The binder covered a mixed patch on dihydroorotate dehydrogenase from Haematospirillum: a largely hydrophobic helix near the C terminus, the tail beyond it, a second helix, and strands bearing charged side chains. It was an antibody Fv with a heavy chain (HC) and a light chain (LC). All structures and outcomes here came from computer prediction, and none was tested experimentally.

Target sequence: MSYTHPRRDLRPEHDTRSPQRLYRLILPEQWRQAVREGFFEGSPTDRADGFIHLSTAAQVMGTAERWFSETSELMLLRIDRDRLAGTVRMEGPELYPHLYGLLPIEAVQETWDLPLNENLRFIFPTEIILASS

Starting design: VH: DVQLQESGPSLVKPSQTLSLTCSVTGDGIPPGSLSWIRKFPGNRLEYMGFVDNYENIHYNPSLKSRISITRDTSKNQYYLDLNSVTTEDTATYYCANLGLDYWGQGTLVTVSA VL: DIVLTQSPATLSVTPGNSVSLSCRASQSIGDLLHWYQQKSHESPRLLIKYASDRMSGIPSRFSGSGSGTDFTLSINSVETEDFGMYFCQQARELPLTFGGGTKLEIK

Numbering runs sequentially along each chain, with no antibody scheme. Binder residues are marked HC or LC, and unmarked ones belong to the target.

At the start, HC F50 lay against I129, HC L98 and LC L96 against L130, and LC L94 against T126. LC D31 formed a salt bridge with R21, as did LC R92 with E110. Each design was built on and compared with the best so far, called the reference.

The first design changed S to T at HC position 33, Y to H at HC 54, D to E at LC 31 and L to N at LC 32, and it came out ahead in the prediction. HC H54 stayed against M61, trading the tyrosine's contacts with G62 and E65 for a backbone hydrogen bond to R121. LC E31 kept the R21 salt bridge, LC N32 only grazed the target, and HC T33 made no lasting contact. Elsewhere, HC P30 met S133, and LC R92 no longer sat near the like-charged R78. No single change could take the credit, and all four entered the reference.

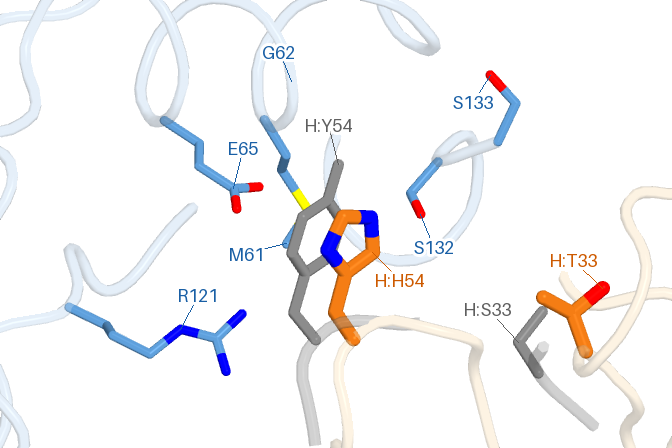
Y to H at HC 54 and S to T at HC 33 near M61, R121 and S133, with old side chains gray, new ones orange and target residues blue. Dashes in these pictures mark polar contacts in a single prediction; a bond that most other predictions lack is treated as absent in the text.

Changing G to K at LC position 30 gave a better predicted binder. The glycine had made no regular contact, whereas the lysine lay along E110 and formed a salt bridge with it. LC E31 also switched from R21 to R78, and LC N32 gained a hydrogen bond to E127. A long, positive side chain within reach of an acid probably explained the gain, and the lysine was carried forward.

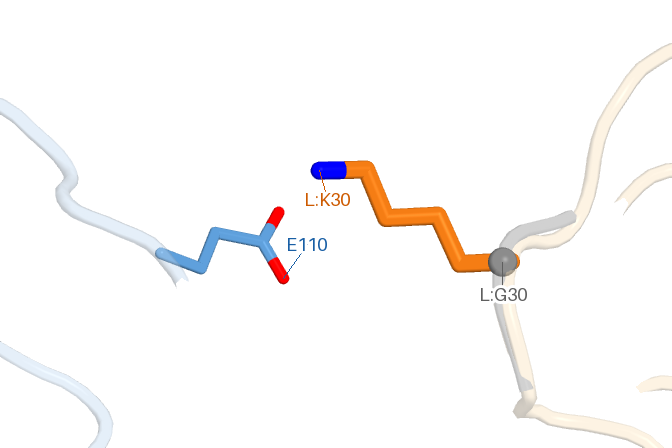
G to K at LC 30, with E110.

A to F at LC position 91 left the ranking about level. The ring rested against E127, which the alanine had only brushed, but LC E31 lost its salt bridge to R78. The two effects may have cancelled, and the reference stayed as it was.

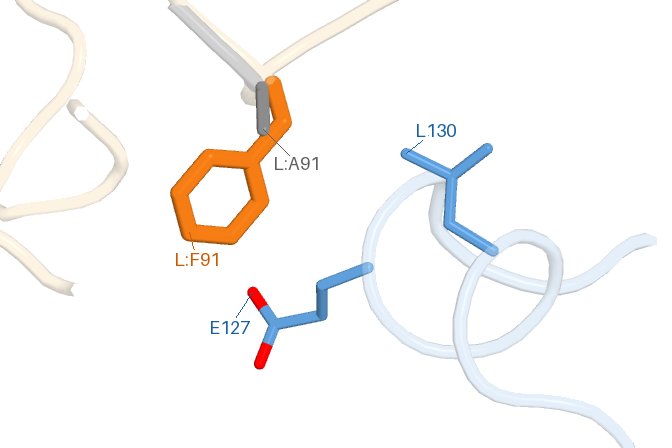
A to F at LC 91, with E127 and L130.

The next design combined H to Y at HC position 54, D to E at HC 101, E to D at LC 31 and A to F at LC 91. It ranked higher. The restored HC Y54 touched S132 as well as M61, LC D31 held the R78 salt bridge, and HC E101 made no persistent contact. LC F91 again met E127, and now the unchanged LC Y50 also lay against R78 and E127, hydrogen bonding to the latter. Tyrosine suits such a spot, offering a flat ring to the stems of charged side chains and a hydroxyl to their tips. This design became the reference.

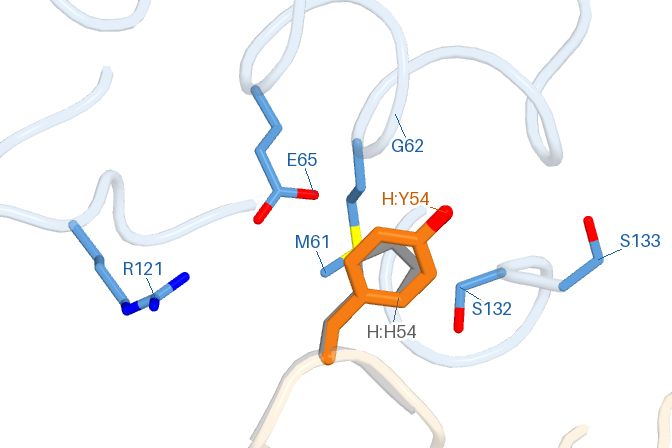
H to Y at HC 54, with M61, E65 and S132.

Reversing one of those changes, F to A at LC position 91, gave a poorer predicted binder. The alanine hardly reached E127, and LC Y50 lost its hold on both R78 and E127, although LC D31 picked up R21. The phenylalanine therefore helped in this background despite being neutral earlier, perhaps because it could now support the tyrosine's contacts. It was retained.

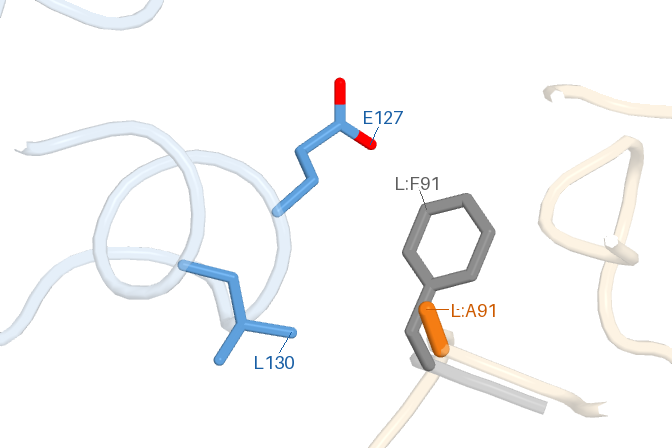
F to A at LC 91, with E127 and L130.

With Y to S at HC position 54, L to I at HC 98, N to H at LC 32 and D to W at LC 53, the design fell far behind in the prediction. HC S54 only skimmed M61, where both tyrosine and histidine had laid a ring. LC W53 leaned on R21 but could not replace the aspartate's salt bridge to it. HC I98 still reached L130 and added I129, while LC H32 kept the hydrogen bond to E127. The lost ring and charge were plausible causes, though neither was tested alone.

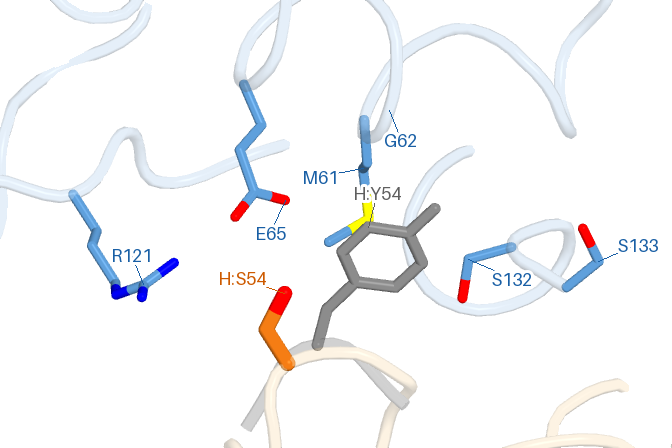
Y to S at HC 54, with M61, E65 and R121.

Another design took P to N at HC position 30, T to S at HC 33, K to R at LC 30 and F to L at LC 91, and ranked lower. HC N30 gave up the proline's contact with S133, and HC S33 only brushed the tail. LC R30 kept the E110 salt bridge and hydrogen bonded to the Q109 backbone, but also brought its positive charge near R78. LC L91 touched E127 and L130, yet LC Y50 lost its R78 contact and its E127 hydrogen bond, and LC D53 parted from R21. Even conservative swaps seemed able to unsettle this network.

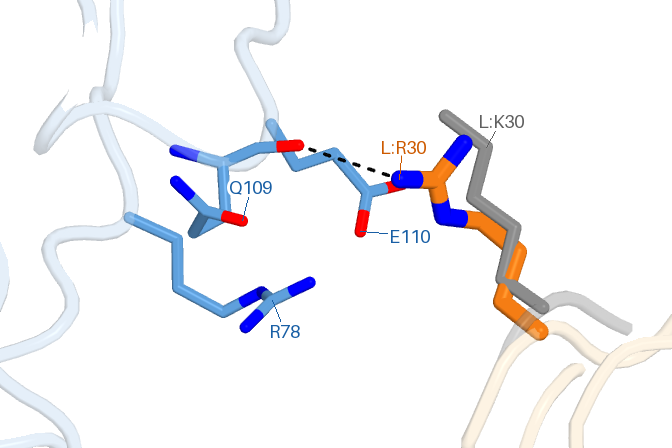
K to R at LC 30, with R78, Q109 and E110.

D to N at HC position 52, L to I at HC 98, Y to Q at LC 50 and E to P at LC 93 together made a much poorer predicted binder. It could not be placed reliably on the target, so its contacts were unknown. In the reference, HC L98 had met L130, while HC D52 and LC E93 were peripheral. LC Y50 had spanned R21, R78 and E127, making the loss of its ring a reasonable but unproven suspect.

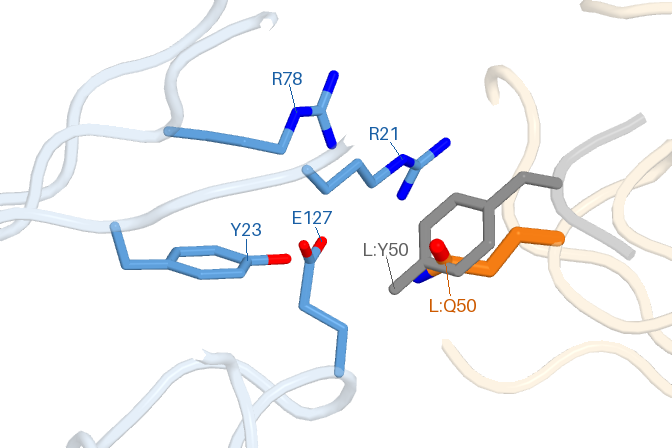
Y to Q at LC 50, with R21, R78 and E127.

L to V at LC position 94 came out behind in the prediction. Leucine had sat snugly against T126, which the shorter valine scarcely reached. The effects spread: HC P30 and HC Y54 let go of the tail, and LC Y50 lost its hydrogen bond to E127. New contacts from HC Y54 to R121 and from LC F91 to L130 did not compensate. Being hydrophobic was apparently not enough here without leucine's reach and shape.

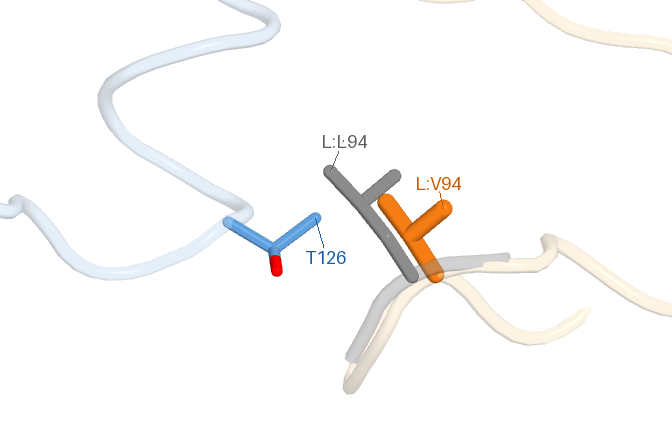
L to V at LC 94, with T126.

A design with four LC changes, D to P at position 31, Y to F at 50, R to F at 92 and L to E at 94, ranked far lower. Its position on the target was uncertain. The changes removed the groups that had formed salt bridges to R78 and E110 and the hydroxyl that had bonded to E127, and put a charge in place of the leucine beside T126. Any of these could have contributed.

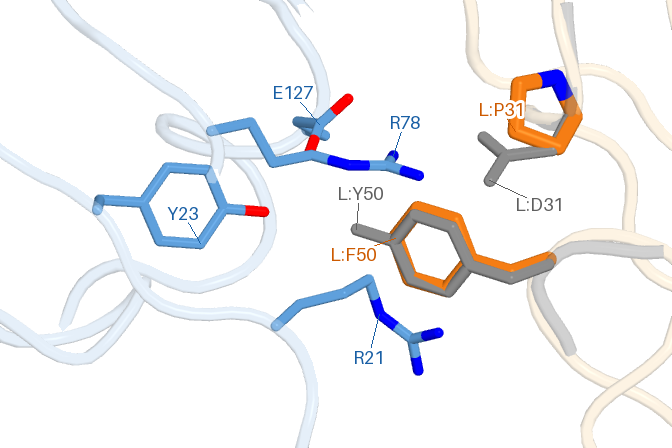
Y to F at LC 50 and D to P at LC 31, laid onto the reference pose, with R21, R78 and E127.

F to I at HC position 50 and D to E at HC 52, along with F to P at LC 91 and L to R at LC 96, also dropped far down the ranking. No dependable binding arrangement emerged. The rings that had met I129 and E127 were gone, and an arginine replaced a leucine next to L130. Burying a charge against a hydrophobic side chain is usually costly, but its share of the loss was unknown.

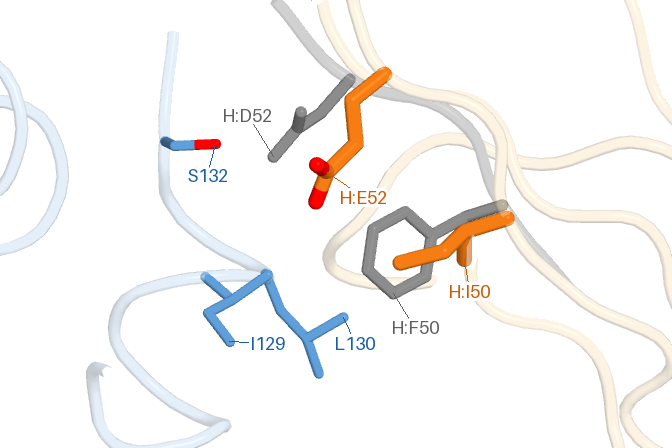
D to E at HC 52 and F to I at HC 50, laid onto the reference pose, with I129, L130 and S132.

On the LC, Y to E at position 50, D to E at 53, R to S at 92 and L to Y at 94 produced a far poorer predicted binder. LC E50 formed a salt bridge with R21 but lost the tyrosine's contacts with R78 and E127. LC E53 left R21, LC S92 gave up the E110 salt bridge, and LC Y94 stayed against T126. LC D31 and LC N32 also bonded to R21, the latter abandoning E127. Gathering polar groups around one arginine appeared to be a poor trade for the wider network.

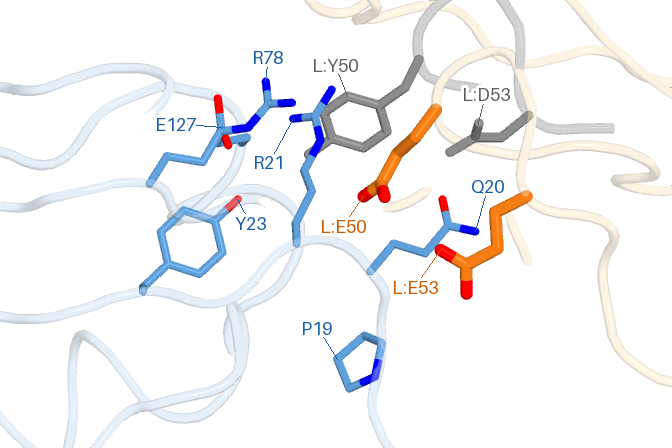
Y to E at LC 50 and D to E at LC 53, with R21, R78 and E127.

The combination of Y to W at HC position 54, F to L at LC 91, L to R at LC 94 and L to Y at LC 96 came out far behind in the prediction. The model found no convincing placement, so the tryptophan's fit against M61 could not be judged. The three LC changes altered side chains that had lined T126, E127 and L130, where added charge or bulk may have been hard to accommodate.

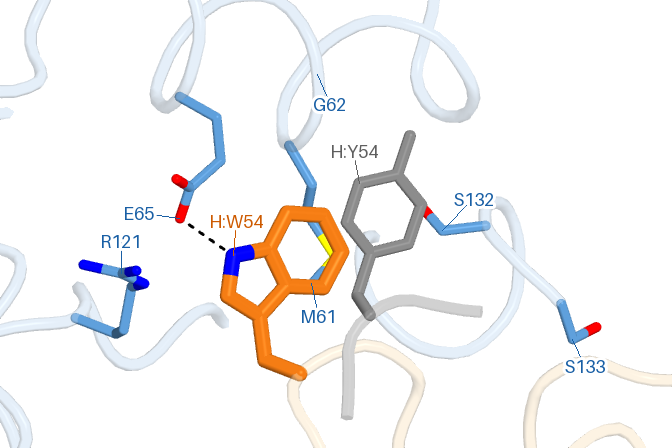
Y to W at HC 54, with M61, E65 and S132.

Changing L to W at HC position 98, K to Y at LC 30, N to D at LC 32 and L to Y at LC 96 ranked much lower, again without a trustworthy pose. Both leucines around L130 had become large aromatics, which might have crowded it. The lysine paired with E110 was gone, and an acid replaced the asparagine that had hydrogen bonded to E127, inviting repulsion.

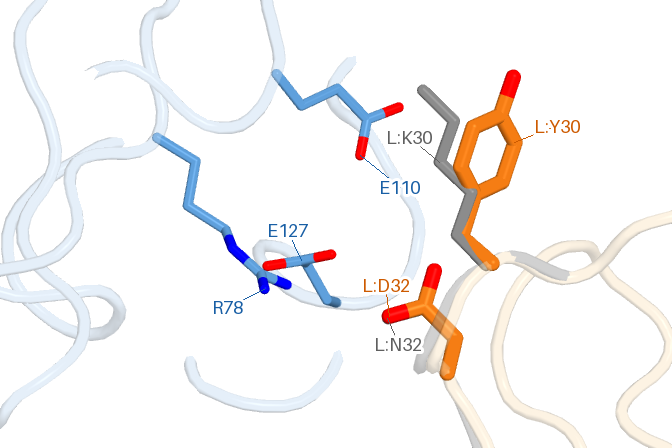
K to Y at LC 30 and N to D at LC 32, laid onto the reference pose, with R78, E110 and E127.

N to D at HC position 53, L to A at HC 98, D to E at LC 31 and M to I at LC 55 left the design far behind in the prediction. HC A98 still touched L130, though with much less surface to offer, and HC F50 and the HC G99 backbone now met L130 too. LC E31 lost the R78 salt bridge, while HC D53 and LC I55 made no consistent contact. Contacts from HC P30 and HC Y54 to the tail, and from LC Y50 to R78, also disappeared. Glutamate at LC 31 had featured in earlier improvements, so the smaller HC 98 was perhaps the likelier cause.

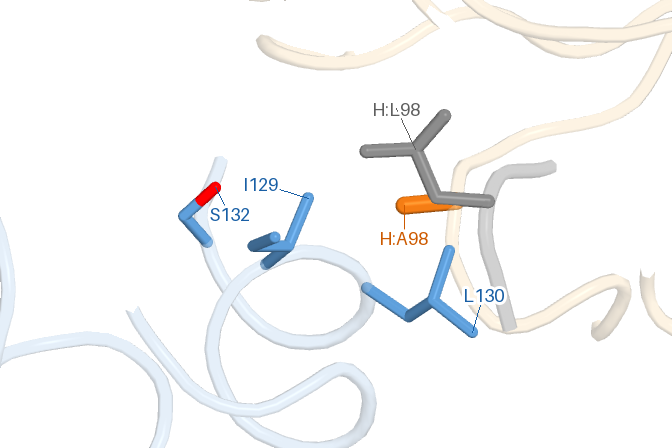
L to A at HC 98, with I129, L130 and S132.

The best design overall was the fourth, which ranked far above the start and had a confidently predicted interface. Its net changes were S to T at HC position 33, D to E at HC 101, G to K at LC 30, L to N at LC 32 and A to F at LC 91.

Final design: VH: DVQLQESGPSLVKPSQTLSLTCSVTGDGIPPGTLSWIRKFPGNRLEYMGFVDNYENIHYNPSLKSRISITRDTSKNQYYLDLNSVTTEDTATYYCANLGLEYWGQGTLVTVSA VL: DIVLTQSPATLSVTPGNSVSLSCRASQSIKDNLHWYQQKSHESPRLLIKYASDRMSGIPSRFSGSGSGTDFTLSINSVETEDFGMYFCQQFRELPLTFGGGTKLEIK

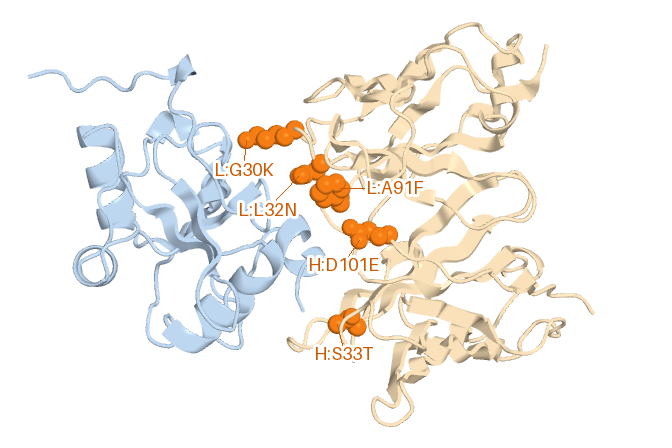
The final complex, with the target pale blue, the binder pale orange and side chains that differ from the start as orange spheres.

For this target, the predictions favored well-fitted hydrophobic side chains along the C-terminal helix: leucines at HC 98 and LC 96 around L130, phenylalanine at HC 50 on I129, and leucine at LC 94 on T126. Beside them, the best design had a ring at HC 54 on M61 and proline at HC 30 on S133.

On the charged side, they favored positive residues at LC 30 and LC 92 for E110, with lysine at LC 30, and acids at LC 31 and LC 53 for R78 and R21. E127 was best served by tyrosine at LC 50, asparagine at LC 32 and phenylalanine at LC 91. Single changes supported LC K30, LC L94 and, in the right background, LC F91, while the other preferences rested on contacts and grouped changes. The predictions argued against shrinking LC 91 or LC 94 and, less directly, against replacing LC Y50, dropping the paired charges, or putting bulk or charge next to L130.